Researcher: Which surface of the target does this binder cover? The target is UPF0235 protein HCH_06357 from Hahella, and the binder is an 89-residue minibinder.

Target sequence: MSDPAASRCVSLQDEQTLILQCHLQPGAKKDEIVGTHGDALKIKISAPPIDGRANQQLVRFLAKLCRVKQQDVQILAGESSRQKRIRVQNLTDIPKLLKPYI

Starting binder: SVAERLRKAFAPFAEDFRKEAMQSSPEETLSEVLERFKKKYRPQLRAAAKKQGVPLNTQENIIAFVEVRYAFFKDIFEELVKEKKAAAQ

Here is the predicted structure of the unmutated complex.
């Protein structure tokens, strides 16, 4: 049976921790959240998908958006895939841009 | 309401927060004082919310916890700023 929490593209694990299910689109002109694709949050990243550059840029983008350090953003699964599961720790606030997806 | 239960949960911490804000430098902002306070009292604030029927195990309760915590302690901080200004006159 599927876990309903696992099907959400953004969920709060607690008041300081987000879990994101993402669909990454690398090679874009800018970093931005562009909606949903199935159960995933669709994110454009302004870096090519080579030598981990897209992942590094995704971490930077989410850290800035969530106002956390880059070390507080972890790719939990899908390191070499466009489909990624990400944890963001040490939140001070719920990011307004992510709140509609919770 | 969830918000009323949360305000009731946070009320016993008002004095602790005032002490943290009074110990801050004059330049320290609400955000800085609140972040220090949240880290220091996190287990107690979470336990208090649970005791008032707001366990942090649903998205709705977690969102309410974050929003009401901010509003509650912001109001206290602003009253302290007003009190300082009045006393200086």
């Amino acid at each position: 049976m599927s876990d309903p929490a696992a099907s959400r593209c953004v969920s709060l694990q607690d008041e300081q921790t987000l879990i994101l299910q993402c669909h990454l689109q690398p090679g874009a002109k800018k970093d931005e959240i562009v909606g949903t694709h199935g159960d995933a949050l669709k994110i454009k990243i302004s870096a090519p998908p080579i030598d981990g550059r897209a992942n590094q840029q995704l971490v930077r983008f989410l850290a800035k958006l969530c106002r956390v350090k880059q070390q507080d953003v972890q790719i939990l699964a899908g390191e070499s895939s466009r489909q990624k599961r990400i944890r963001v720790q040490n939140l001070t606030d719920i990011p307004k841009l992510l709140k509609p997806y919770i | 309401s969830v918000a009323e239960r949360l305000r009731k949960a946070f009320a016993p911490f008002a004095e602790d927060f005032r002490k943290e804000a009074m110990q801050s430098s004059p330049e320290e902002t609400l955000s800085e004082v609140l972040e220090r306070f949240k880290k220091k009292y996190r287990p107690q604030l979470r336990a208090a919310a649970k005791k008032q029927g707001v366990p942090l195990n649903t998205q709705e309760n977690i969102i309410a916890f974050v929003e009401v915590r901010y509003a509650f302690f912001k109001d206290i901080f602003e009253e302290l700023v007003k009190e300082k200004k009045a006393a200086a006159q």

Modeller: It covers a patch of strand and loop, including the target's hydrophobic Leu12, Ile94 and Ile102, acidic Asp14 and Glu15, and polar Thr92, plus Lys99 on a helix. The binder meets it with helices 2 and 3. All structures and binding effects here are model predictions, not experimental findings.

Researcher: Would V66K be preferred over the starting design?

Modeller: No, the start is predicted to bind far better. Binder Val66, on helix 3, rests against target Glu15 and Ile94, and with lysine no reliable complex emerges. A charge is probably hard to bury there.

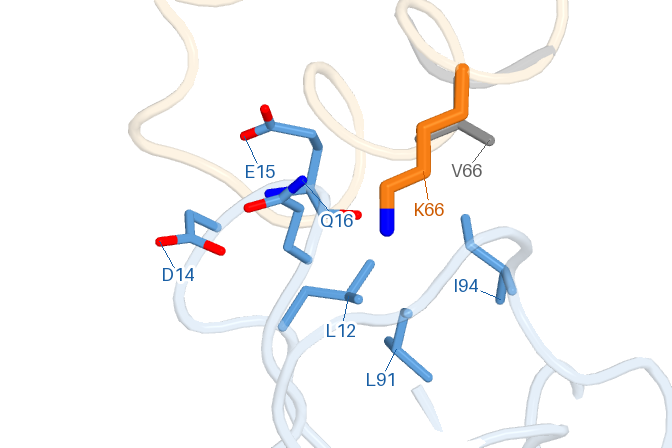
V66K overlaid on the earlier pose, with the old side chain gray, the new one orange and target residues, including Glu15 and Ile94, blue. In every panel, a dashed line is a polar contact in that particular model; the discussion ignores those that don't recur across predictions.

Researcher: Is I62V with E67D an improvement?

Modeller: No, a large predicted step backward. On helix 3, Ile62 touches target Leu12, Asp14 and Glu15, while Glu67 forms a salt bridge with target Lys99. This candidate has no settled binding mode. Both side chains shorten and may fall short of their partners, but their effects cannot be separated.

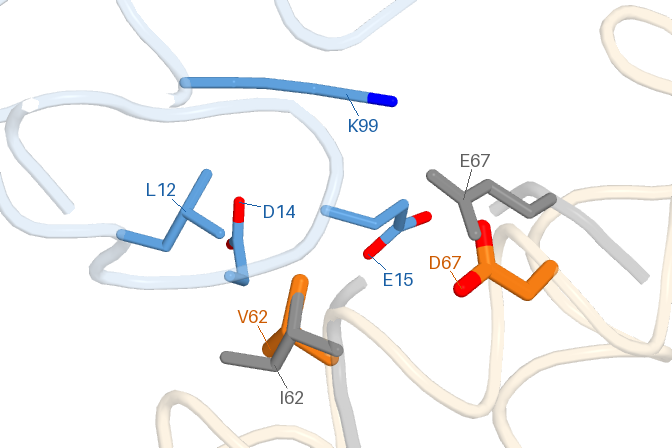
I62V and E67D with target Leu12, Asp14, Glu15 and Lys99.

Researcher: Does V66Y with E78Q make the binder stick better?

Modeller: No, predicted binding is far worse, and the binder's placement becomes uncertain. Glu78, also on helix 3, has no consistent target contact, so suspicion falls on the ring replacing Val66, though this pair cannot establish that.

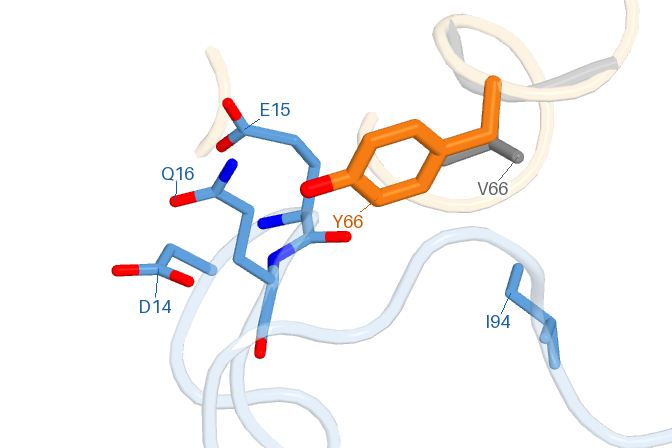
V66Y overlaid on the earlier pose, near target Glu15 and Ile94.

Researcher: Would V66M be preferred over the running best?

Modeller: No, neither is predicted to bind better. Methionine keeps valine's partners and also reaches target Leu12, Leu91 and Asp93, while binder Lys38 and Arg69 gain hydrogen bonds to the target backbone. A flexible hydrophobic chain seems to fit, but the added contacts bring no clear benefit, so valine stays.

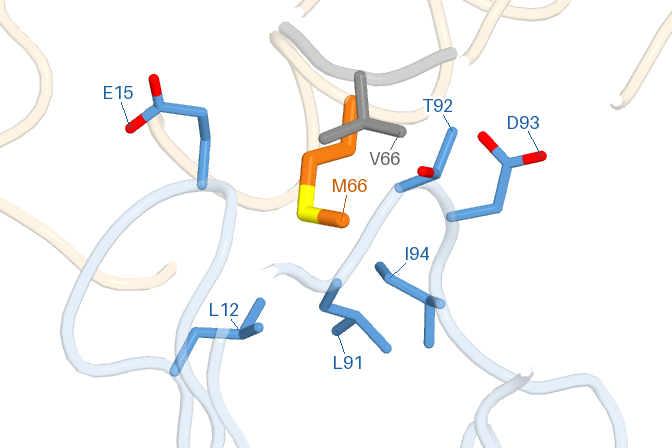
V66M among target Leu12, Glu15, Leu91, Asp93 and Ile94.

Researcher: Does R46H with I63D improve on the running best?

Modeller: No, it is modelled as a major step backward, with no dependable docking. It replaces Arg46 on helix 2, which pairs with target Glu15, and Ile63 on helix 3, which lies against target Ile94 and Ile102. Aspartate plausibly suits those hydrophobic neighbours poorly, but either change could be responsible.

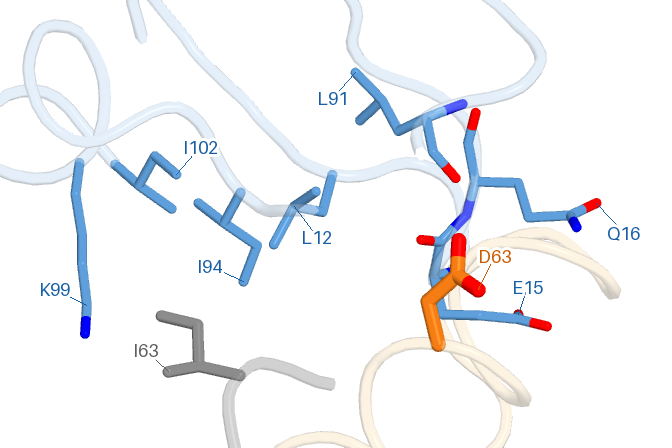
I63D overlaid on the earlier pose, near target Leu12, Ile94 and Ile102.

Researcher: Does V66Y alone strengthen binding?

Modeller: No, it greatly weakens predicted binding. Valine's fit against target Glu15 and Ile94 gives way to an uncertain complex. Tyrosine therefore does the damage even without E78Q, probably because its rigid ring cannot adapt as methionine can.

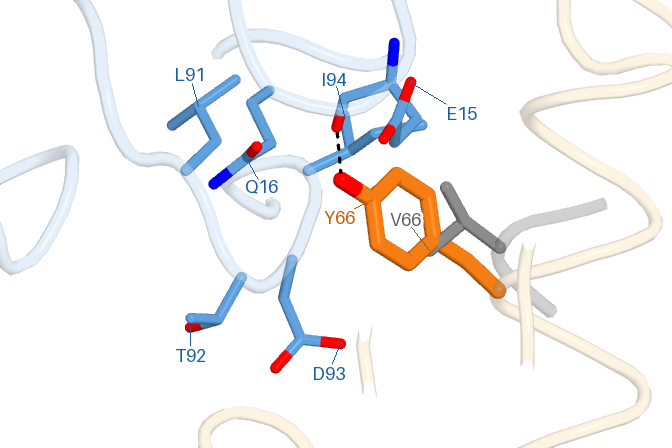
V66Y with target Glu15, Thr92, Asp93 and Ile94.

Researcher: Would E27D be preferred for engaging the target?

Modeller: Yes, it is predicted to bind better and becomes the running best. Neither glutamate nor the shorter aspartate at this binder loop position touches the target consistently. Binder Leu34 gains contact with target Thr92, which may reflect an indirect adjustment, but the contacts do not really explain the gain.

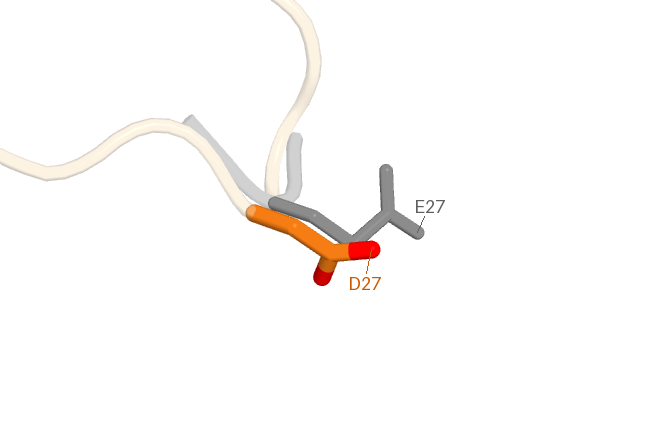
E27D with the old binder overlaid on the new pose and no target residue close enough to draw.

Researcher: Is R46Y an improvement on that?

Modeller: No, a large step backward in the predictions. Binder Arg46 both leans on target Glu15 and pairs with its charge, whereas the tyrosine candidate finds no convincing placement. Lost charge, awkward bulk or both could be the cause.

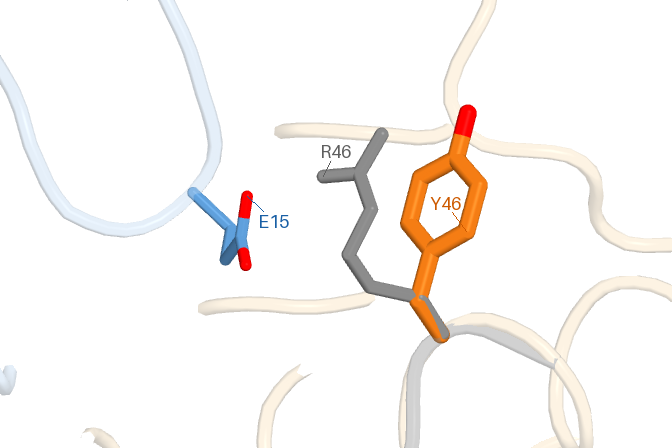
R46Y overlaid on the earlier pose, beside target Glu15.

Researcher: Does R46K with L56F make the binder hold more tightly?

Modeller: No, modelled binding gets worse. Lysine keeps the charge but loses steady contact with target Glu15, while phenylalanine, in a binder loop, touches Glu15 as leucine does. Binder Arg42 gains packing against Glu15, and Ile62 loses contact with target Asp14. Neither change can be blamed alone.

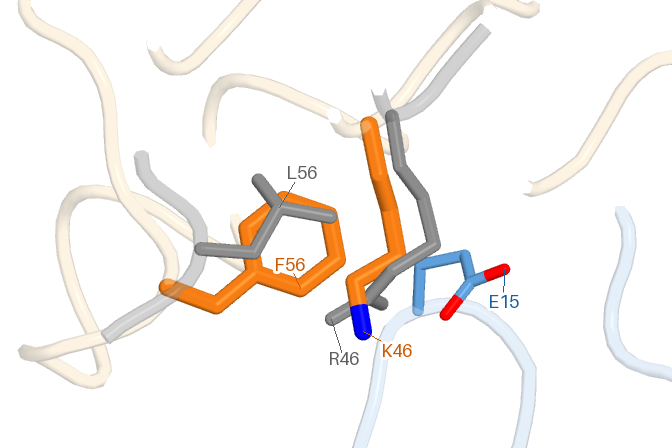
R46K and L56F around target Glu15.

Researcher: Would L34P be favored over the running best?

Modeller: No, the running best is expected to bind far better. Proline loses Leu34's contact with target Thr92. The hydrogen bond from binder Lys38 to target Gln16 also goes, as does binder Leu56's contact with target Glu15. Proline lacks a backbone amide hydrogen and probably distorts helix 2.

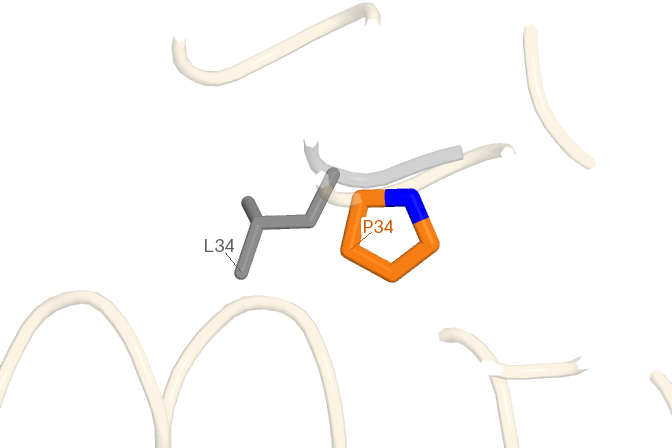
L34P with the old binder overlaid on the new pose and no target residue within drawing range.

Researcher: Is E67M an improvement?

Modeller: No, a large predicted setback. Methionine cannot form the binder's salt bridge to target Lys99, and no well-defined complex remains. That suggests the charge pair matters, and the earlier candidate containing E67D is consistent with reach mattering too.

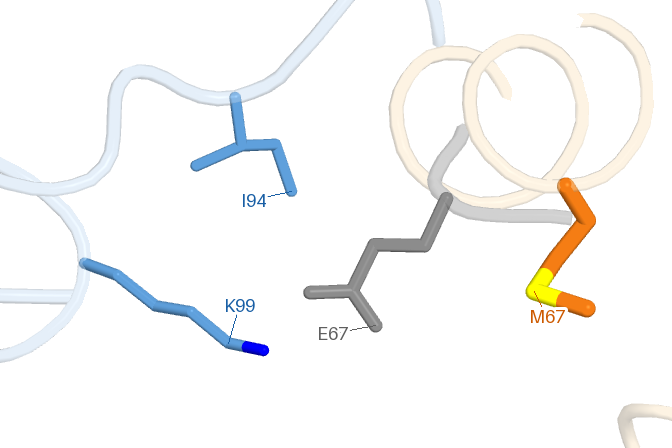
E67M overlaid on the earlier pose, near target Ile94 and Lys99.

Researcher: Does E35Q help the binder stick?

Modeller: Yes, it improves predicted binding and joins E27D in the running best. Glu35, on helix 2, touches target Asn90 but sits near the like charge of target Asp72. Glutamine contacts target Asn90 and Thr92 and hydrogen bonds to the backbone of target Arg67 and Asn90. The neutral amide probably relieves repulsion while supplying a hydrogen bond donor.

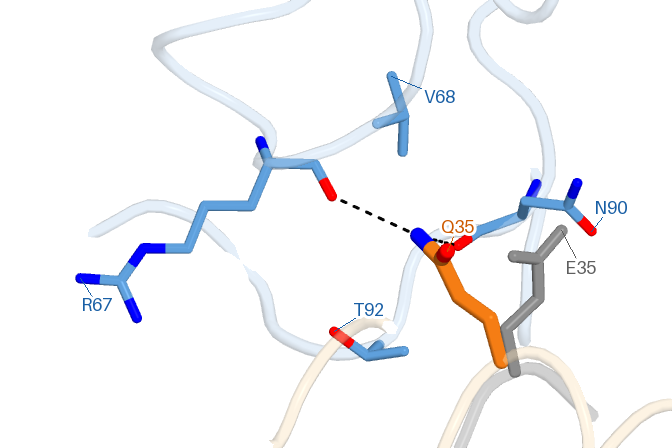
E35Q with target Arg67, Val68, Asn90 and Thr92.

Researcher: Would R46T be preferred over that design?

Modeller: No, neither has a predicted edge, so arginine stays. Threonine gives up the salt bridge and only grazes target Glu15. Binder Arg42 gains packing there, perhaps compensating, while Lys38 loses packing against target Asn90 and Thr92. The charge at binder position 46 thus looks dispensable here, so tyrosine's problem may be its shape.

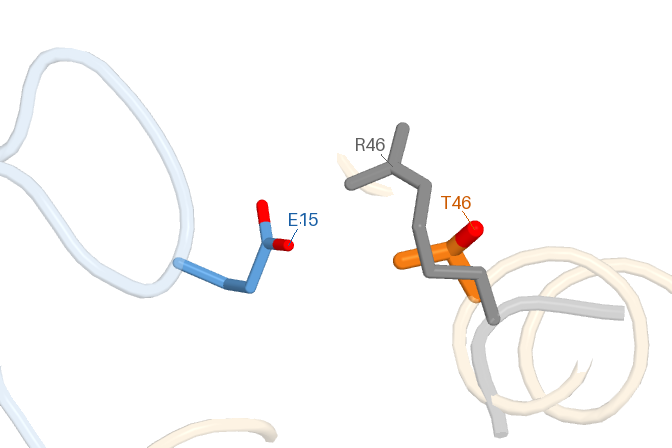
R46T beside target Glu15.

Researcher: Is L34I with R42M a step forward?

Modeller: No, a predicted step backward. On helix 2, isoleucine preserves the contact with target Thr92, but methionine trades Arg42's salt bridges to target Asp14 and Glu15 for simple packing against Glu15. Binder Lys38 also loses contact with Thr92. The missing charge is the likelier cause, although the pair does not isolate it.

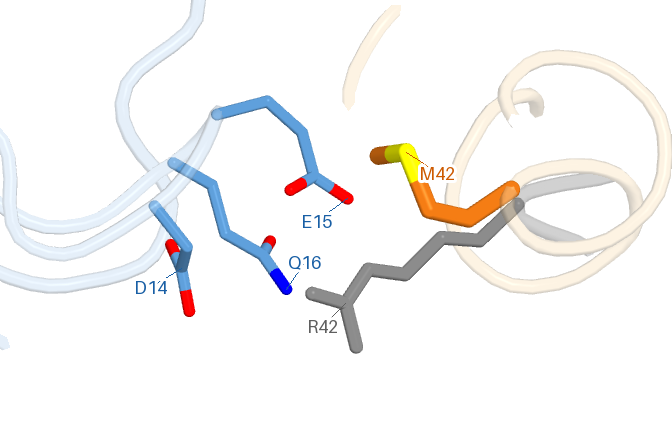
R42M with target Asp14, Glu15 and Gln16.

Researcher: Does Y70K make binding stronger?

Modeller: No, it is computed to be weaker. Tyr70, on helix 3, hydrogen bonds to target Arg67 and lies against target Thr92 and Asp93. Lysine keeps only Asp93, adding a salt bridge to it. Binder Gln59 picks up target Ser11, but binder Gln35 and Lys38 lose packing against target Asn90. The new charge pair apparently cannot replace the ring's broader fit.

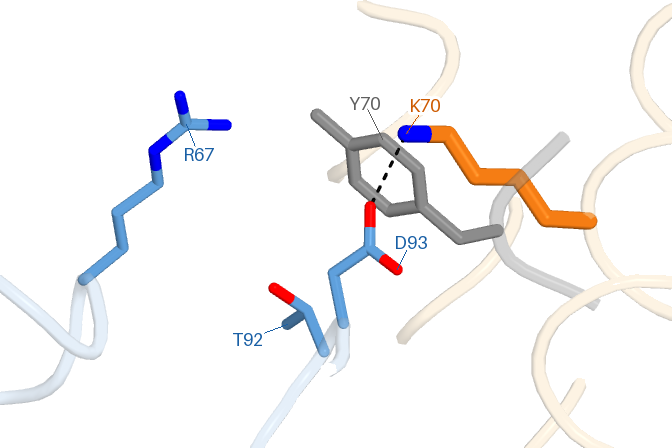
Y70K with target Arg67, Thr92 and Asp93.

Researcher: Would V66K be preferred now that E27D and E35Q are present?

Modeller: No, the running best is predicted to bind far better. Valine here nestles against target Glu15, Asp93 and Ile94, and lysine again leaves the complex unresolved. Even with acidic neighbours, the site seems too enclosed for a charge.

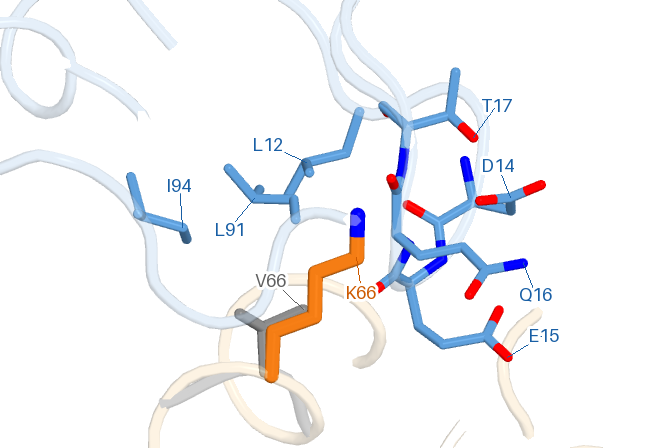
V66K overlaid on the earlier pose, near target Leu12, Glu15 and Ile94.

Researcher: Does L34Q improve on the running best?

Modeller: No, it is a modelled step backward. Glutamine only brushes target Thr92, where leucine packs. Binder Gln35 loses its bond to the backbone of target Arg67, and Lys38 its contact with target Asn90. A hydrophobic side chain may help seat this stretch of helix 2.

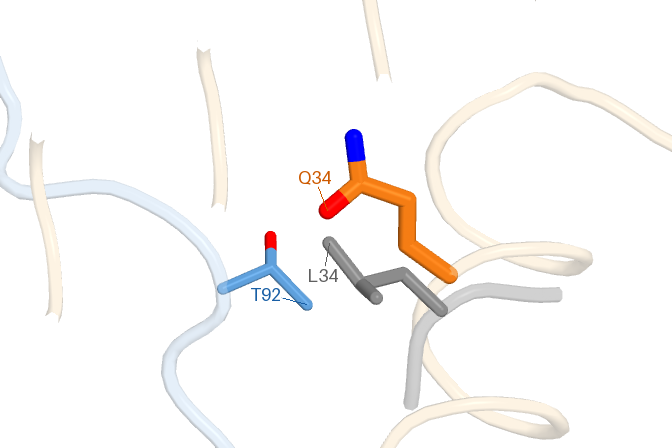
L34Q beside target Thr92.

Researcher: Does K38Y with I62L make the binder stick better?

Modeller: Yes, predicted binding improves, and both changes are kept. On helix 2, tyrosine retains contact with target Thr92 but drops lysine's contacts with target Gln16 and Asn90. On helix 3, leucine meets target Leu12, Asp14 and Glu15, just as isoleucine does. Binder Gln35 and Arg69 lose hydrogen bonds to the backbone of target Arg67 and Leu91, respectively. A better shape fit is possible, but the contacts do not explain the gain or show which change supplies it.

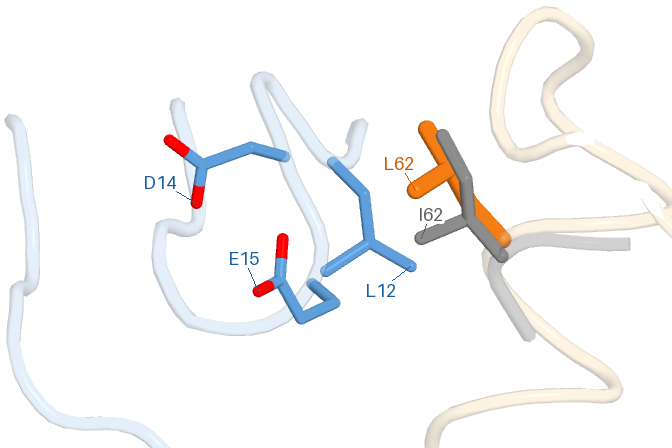
I62L with target Leu12, Asp14 and Glu15.

Researcher: Which candidate is best overall?

Modeller: The one carrying E27D, E35Q, K38Y and I62L. It is predicted to bind far better than the start, with a confidently modelled interface.

Its sequence: SVAERLRKAFAPFAEDFRKEAMQSSPDETLSEVLQRFYKKYRPQLRAAAKKQGVPLNTQENLIAFVEVRYAFFKDIFEELVKEKKAAAQ

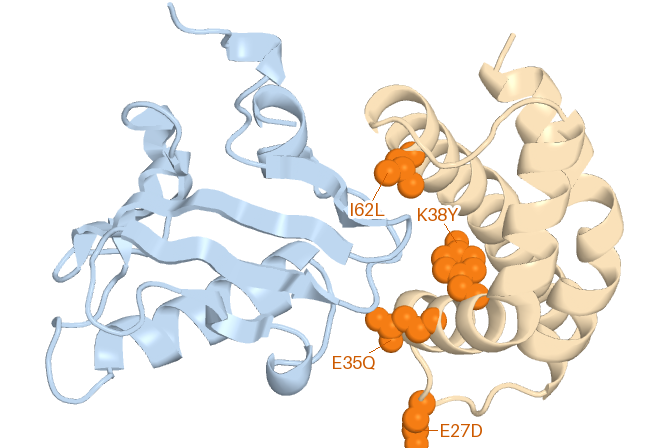
The whole final complex, with the target pale blue, the binder pale orange and side chains that differ from the start as orange spheres.

Researcher: What does this target want from a binder?

Modeller: The predictions favor a hydrophobic face on helix 3, with Leu62, Ile63 and Val66 covering the area around target Leu12, Ile94 and Ile102. Binder position 66 accepts valine or methionine. Around that face they favor complementary charges: binder Glu67 for target Lys99, and probably binder Arg42 for target Asp14 and Glu15. Binder Arg46 can give way to threonine.

Along the target loop from Asn90 to Asp93, they favor a binder with hydrophobic Leu34, neutral Gln35 and aromatic Tyr70. Binder Tyr38 and Leu62 are supported only as a pair, and Asp27 helps for no evident reason.

They disfavor lysine or tyrosine at binder position 66, tyrosine at 46, proline or glutamine at 34, lysine at 70, loss of the acid at 67, an acid at 35 near target Asp72, and probably an acid at 63. Extra contacts alone do not ensure better predicted binding, so each side chain should match the shape and charge of the surface it faces.